Student: The target is immunity protein Imm1 from Eubacteriales: MLVCANNGNFPANDKDELKTALNAACGEIWLGEGTDSYPCMAILCCEDGASINYFESEGGTAYVSIGDKTRHGTIDVNIDGEVYQLSRGQIVPEEKILEIAEAFMNEMKLPECVEWEKI

The starting nanobody, numbered sequentially along its chain, is: QVQLQESGGGLVQAGDSLRLSCAASGRNSNRLRYGWFRQAPGKEREFVAASAHAIIYADSVKGRFTISRNNAKNTVYLQMNSLKPEDTAVYYCVATRFVFPRDGTDESGYHYWGQGTQVTVSS

Predicted structure:
């Protein structure tokens, strides 16, 4: 699997490589078998975790992570110089990011360790 | 970083067909999800079609308009059949890479906008 980011493409073939790759990745972060392959995930990092998008196919079914549903409002994040407004309820904590990414690396399908909203 | 360029607008007669194209370029432009909006003179901008996670059409264009894409060319199309004078508008290609808790009909869910192409349908 590749962790594709603004500062490079990082191979991730086990949990230790994945953790190293996610720690190194900056900006717009994509996980997949290639730079334009599907399924893929986007990791939208913020101060207290991330919102995660999952895409089944190009232009097809997409999912957004469900974190703590009791959190309301939005948070602004800067991703590669652009500001995005994320729902706080979508944000999963940092330890969950690695768990979700590892499940995706191993199975190349929608991770079951987190809830998803189909978009 | 992402640029969208529409083409294919023009002047046509009622009942004619027209095909709009939108070519995308820039970083990660192969990961885009697309839509079309339009704005008639003196009116609010309105949703036309989306090819995000599902294909959705505004009720006013269902059965007449078809959104499609060529993934190899990073290009999206709007095929417009049975055109009516009320279809006269500037048509905007729109795109985003990420999904947010908004449906594909909300213009705030699209971060990239083309400059627009004029479609004029005369009686």
């Amino acid at each position: 699997m590749l962790v594709c980011a603004n500062n490079g493409n990082f191979p991730a073939n086990d949990k230790d490589e994945l953790k190293t790759a996610l720690n190194a990745a900056c900006g717009e972060i994509w996980l997949g078998e290639g730079t334009d392959s599907y399924p893929c995930m986007a990791i939208l990092c913020c101060e207290d975790g991330a919102s995660i998008n999952y895409f089944e196919s190009e232009g097809g079914t997409a999912y957004v992570s469900i974190g703590d549903k009791t959190r309301h409002g939005t948070i602004d994040v800067n991703i590669d110089g652009e500001v995005y407004q994320l729902s706080r309820g979508q944000i999963v904590p940092e330890e969950k990011i690695l768990e979700i990414a590892e499940a995706f690396m191993n199975e190349m399908k929608l991770p079951e360790c987190v809830e998803w909203e189909k978009i | 970083q992402v640029q969208l360029q529409e083409s294919g607008g023009g002047l046509v007669q009622a009942g004619d067909s027209l095909r709009l194209s939108c070519a995308a370029s820039g970083r990660n432009s192969n990961r885009l999800r697309y839509g079309w909006f339009r704005q008639a003179p003196g009116k609010e901008r309105e949703f036309v079609a989306a090819s995000a996670h599902a294909i959705i059409y505004a009720d006013s264009v269902k059965g007449r308009f078809t959104i499609s894409r060529n993934n190899a060319k990073n290009t999206v199309y709007l095929q417009m059949n049975s055109l009516k004078p009320e279809d006269t508008a500037v048509y905007y290609c729109v795109a985003t890479r990420f999904v947010f808790p908004r449906d594909g009909t909300d213009e705030s869910g699209y971060h990239y906008w083309g400059q627009g192409t004029q479609v004029t349908v005369s009686s």

Tutor: Every structure and binding outcome here is computed rather than measured.

Student: Which way does binding move with the nanobody replacements V99->Y and F100->L?

Tutor: Predicted binding deteriorates. In CDR3, V99 hydrogen-bonds through its backbone to target N53 and nestles against N53, F55, A62 and I119, while binder F100 meets target Y84 and L86. The new design has no reliable pose, so neither replacement can be singled out.

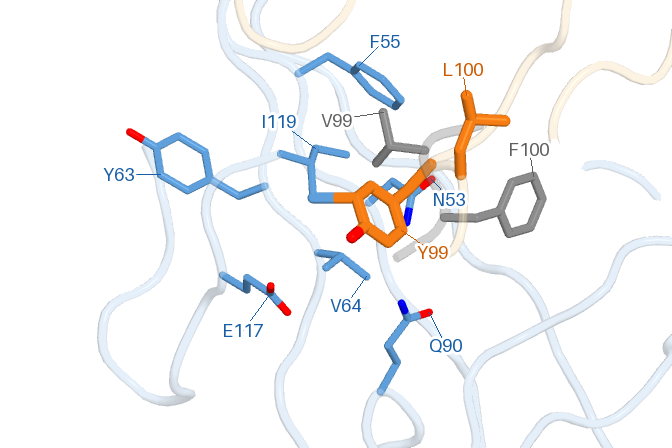
V99->Y and F100->L, old side chains gray and new orange, with target N53, F55 and I119 in blue. Throughout, dashed lines are the polar contacts of just the one model drawn; the text follows the consensus of the predictions, so the two can differ.

Student: How would you classify V99->A alone?

Tutor: As affinity-enhancing in the predictions, making it the running best. Alanine gives up target A62 but keeps the backbone bond to N53 and the contacts with F55 and I119. A small side chain may fit more easily here.

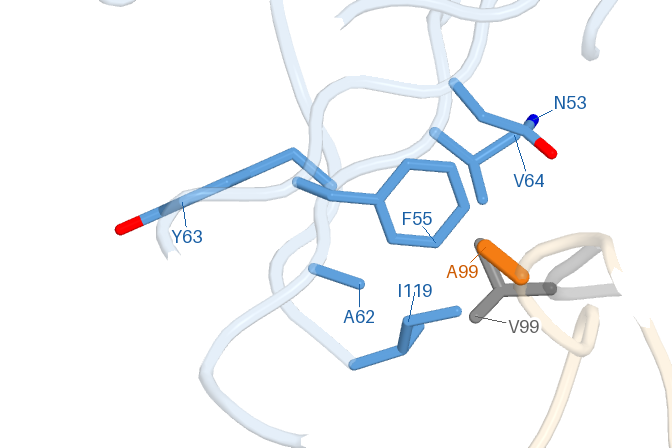
V99->A with target N53, F55, A62 and I119.

Student: Is F98->E worth pursuing?

Tutor: No, it is predicted to bind worse. This CDR3 ring lies among target E28, W30, A42, L44, I79 and Y84. The glutamate design cannot be placed confidently, but a negative charge probably suits neither that largely hydrophobic patch nor E28.

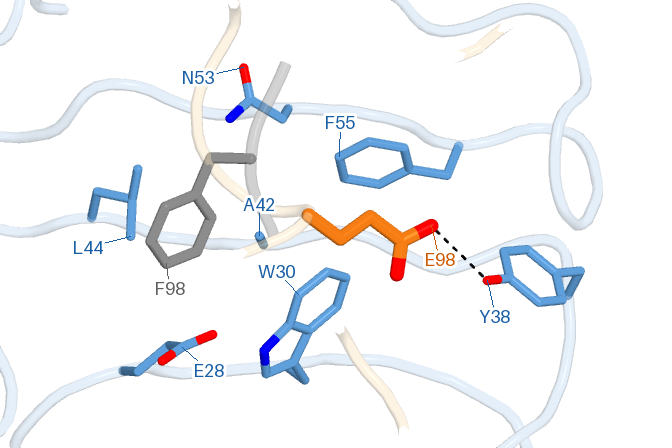
F98->E with target E28, W30, A42 and L44.

Student: What do R31->Y and H53->N do to binding?

Tutor: It is predicted to weaken. R31 in CDR1 rests on target W30 and hydrogen-bonds to the T35 backbone; binder H53, in CDR2, bonds to the backbone of target I119. Without a dependable new pose, the cause stays unclear.

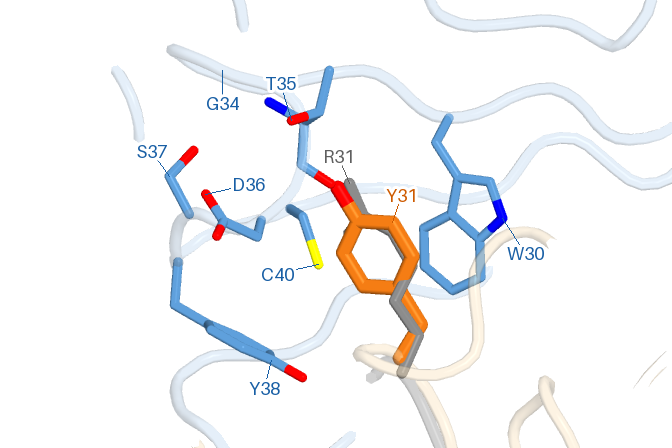
R31->Y with target W30, T35 and Y38.

Student: Where do F100->T and R102->Y fall?

Tutor: They are predicted to be strongly affinity-enhancing, and both join the running best. Beforehand, these CDR3 positions do little: F100 has no stable contact and R102 only grazes target I119. Now Y102 lies against target Q85 and hydrogen-bonds to it, while T100 brushes it. Tyrosine's ring and hydroxyl suit that amide, but the gain belongs to the pair.

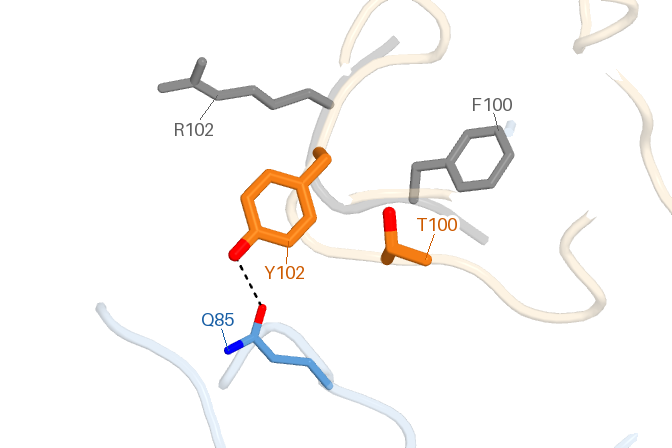
F100->T and R102->Y with target Q85, the old binder overlaid on the new pose.

Student: Are N30->E and Y112->R worth keeping?

Tutor: No, modelled binding is far worse. In CDR1, position 30 loses its backbone bond to target Y38 and puts an acid against D36, possibly causing repulsion. In CDR3, position 112 trades hydrogen bonds to target E82 and Y84 for a salt bridge to E82, which does not rescue the design.

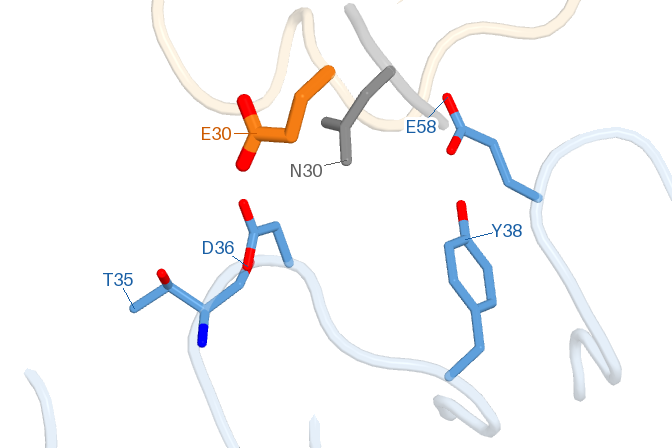
N30->E with target D36 and Y38.

Student: Which direction do R27->Y and N30->G take binding?

Tutor: Sharply downward, by prediction. R27 in CDR1 hydrogen-bonds to the backbone of target A5 and leans on N6. Tyrosine bonds to target E28 instead, and binder N28 loses its own bond there. Glycine keeps the backbone bond to target Y38, though it may loosen the loop.

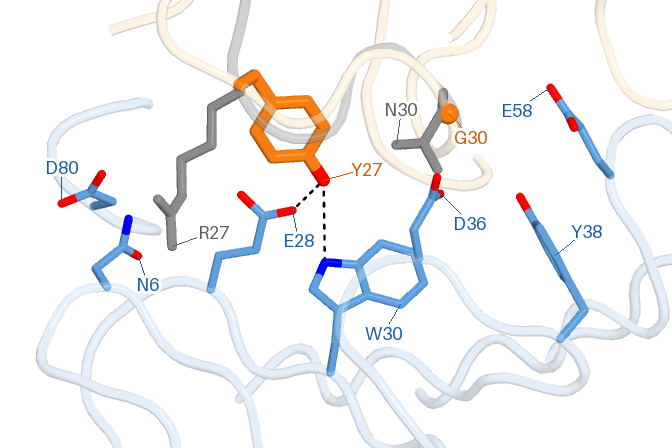
R27->Y and N30->G with target N6, E28 and Y38.

Student: How do you class N28->F with A99->V?

Tutor: As affinity-reducing in the model. Binder F28 touches target C4, A5, E28 and W30 but cannot make asparagine's hydrogen bond to E28. Valine adds contact with target N53 and F55, yet reverses an earlier favorable replacement. More contact need not mean a better fit.

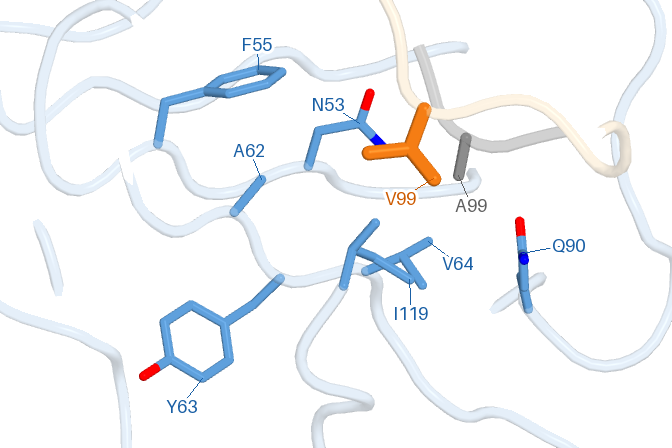
A99->V with target N53, F55, V64 and I119.

Student: Is R31->I with H111->N worth taking further?

Tutor: No, weaker binding is expected. Isoleucine loses arginine's hold on target W30, C40 and the T35 backbone. In CDR3, N111 keeps histidine's contact with target Y84 and adds a hydrogen bond to the V83 backbone. That suggests the cost lies at position 31, without isolating it.

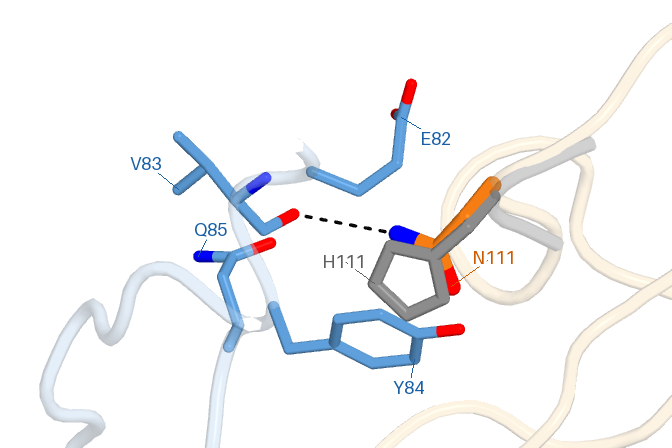
H111->N with target V83 and Y84.

Student: How does binding respond to P101->S and Y112->K?

Tutor: It deteriorates greatly in the prediction. P101 in CDR3 sits against target T74, Q85, L86 and S87, whereas serine merely skims I119. Lysine forms a salt bridge with target E82 but loses tyrosine's bond to Y84. Either loss could matter.

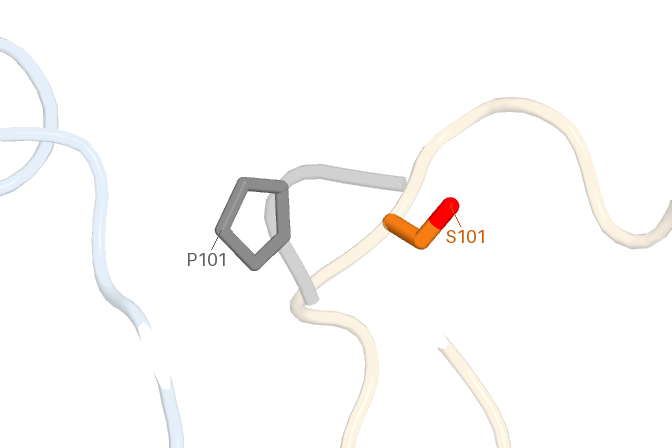
P101->S, with the old binder overlaid on the new pose and no target residue close enough to draw.

Student: What class do P101->A and H111->N belong in?

Tutor: Affinity-enhancing, as computed, so both enter the running best. Alanine stays against target S87 and forms a backbone-to-backbone hydrogen bond with Q85, plausibly because it has the backbone NH that proline lacks. Asparagine again bonds to the backbone of target V83. Both engage the same strand, and their shares are unresolved.

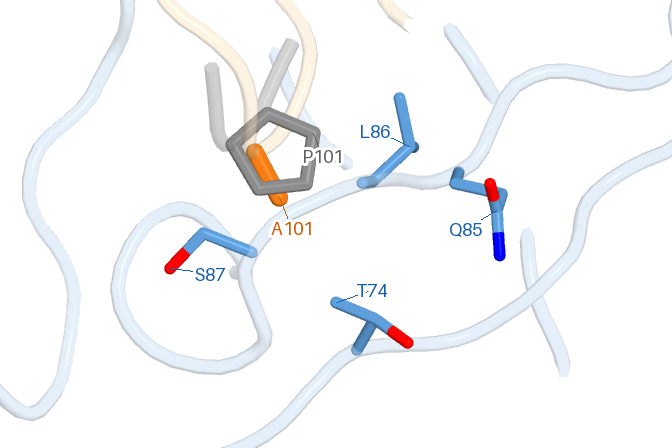
P101->A with target T74, Q85, L86 and S87.

Student: Does Y112->E merit pursuing?

Tutor: No, it is expected to bind worse. Tyrosine rests against target E82, and glutamate puts a like charge beside it, so repulsion is the likely reason.

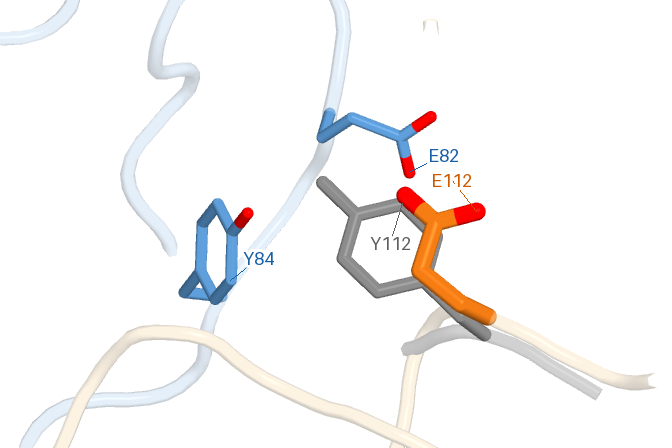
Y112->E with target E82 and Y84.

Student: Which way does F98->V shift binding?

Tutor: Predicted binding falls steeply. Valine still reaches target L44, N53 and Y84, but not E28, W30 or A42. Being hydrophobic is apparently not enough; this patch seems to need the ring's bulk.

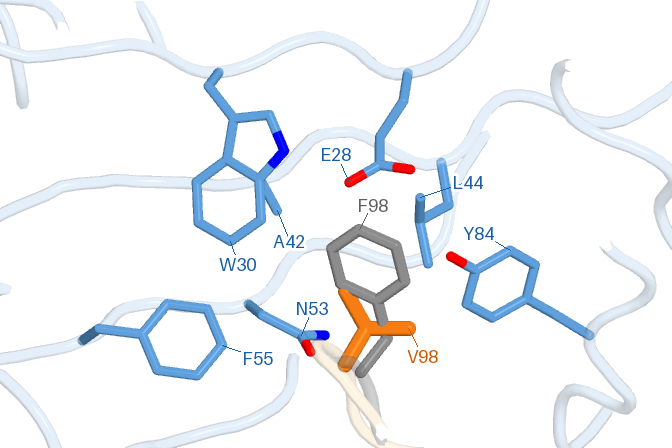
F98->V with target W30, A42, L44 and Y84.

Student: How would you label R27->L with A52->L?

Tutor: Affinity-reducing, by prediction. Binder L27 loses the bond to target A5 and scarcely reaches N6. L52 in CDR2 only brushes target G59 and I119, apparently offering little in return.

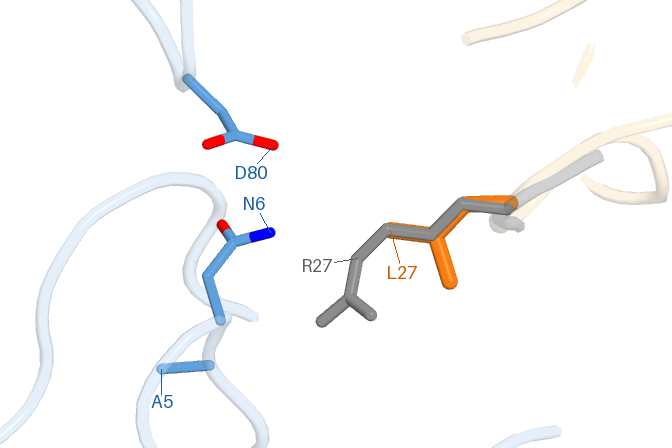
R27->L with target A5, N6 and D80.

Student: Are R31->S and Y112->W worth adopting?

Tutor: No, computed binding is worse. Serine loses the bond to the backbone of target T35 and hardly meets W30. Tryptophan keeps contact with target E82 and adds a hydrogen bond, so losing arginine is the likelier cause, though unproven.

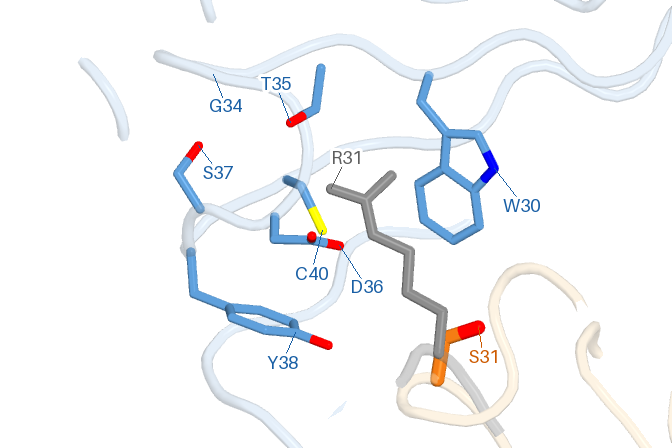
R31->S with target W30, T35 and Y38.

Student: What happens to binding with R97->F and Y112->R?

Tutor: It is predicted to drop markedly. R97 in CDR3 forms a salt bridge with target E28; phenylalanine touches E28 and W30 but cannot pair with the charge. Binder R112 contacts target E82 and bonds to Y84, while binder H53 loses its backbone bond to target I119. Either replacement may contribute.

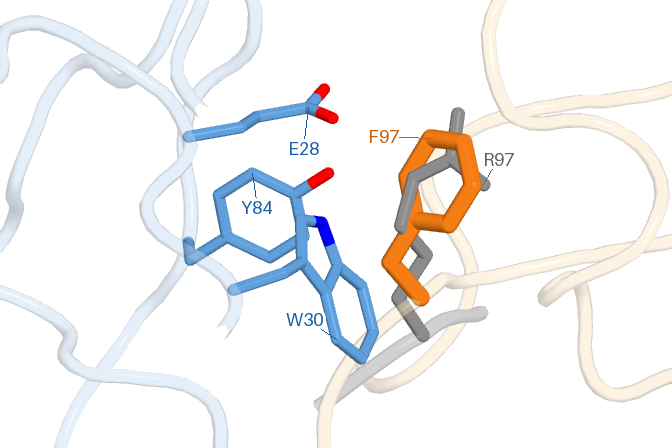
R97->F with target E28, W30 and Y84.

Student: Which design is best overall?

Tutor: The one carrying V99->A, F100->T, P101->A, R102->Y and H111->N. It has a confidently modelled interface and is predicted to bind far better than the start: QVQLQESGGGLVQAGDSLRLSCAASGRNSNRLRYGWFRQAPGKEREFVAASAHAIIYADSVKGRFTISRNNAKNTVYLQMNSLKPEDTAVYYCVATRFATAYDGTDESGYNYWGQGTQVTVSS

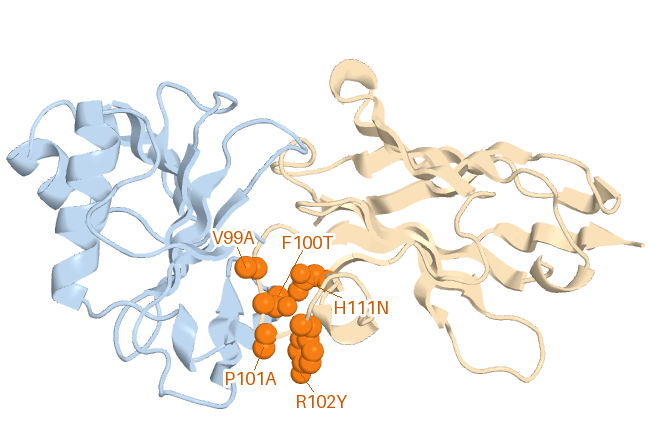
The final complex, target pale blue and binder pale orange, with side chains that differ from the start as orange spheres.

Student: What does this target want from a binder?

Tutor: The predictions favor an aromatic ring at binder position 98, against target W30, A42, L44 and Y84, and a small residue at binder 99, its backbone bonded to target N53. They also favor hydrogen bonds to target V83, Q85 and Q90, made by binder N111, A101, Y102 and T100, though these replacements arrive in pairs.

Paired designs likewise suggest keeping the binder's arginines at 27, 31 and 97, which reach the target's A5 backbone, T35 backbone and E28 respectively. Binder 112 fares best as tyrosine. The things to avoid are a small or acidic residue at 98, an acid at 112, and probably a positive charge there or extra bulk at 99.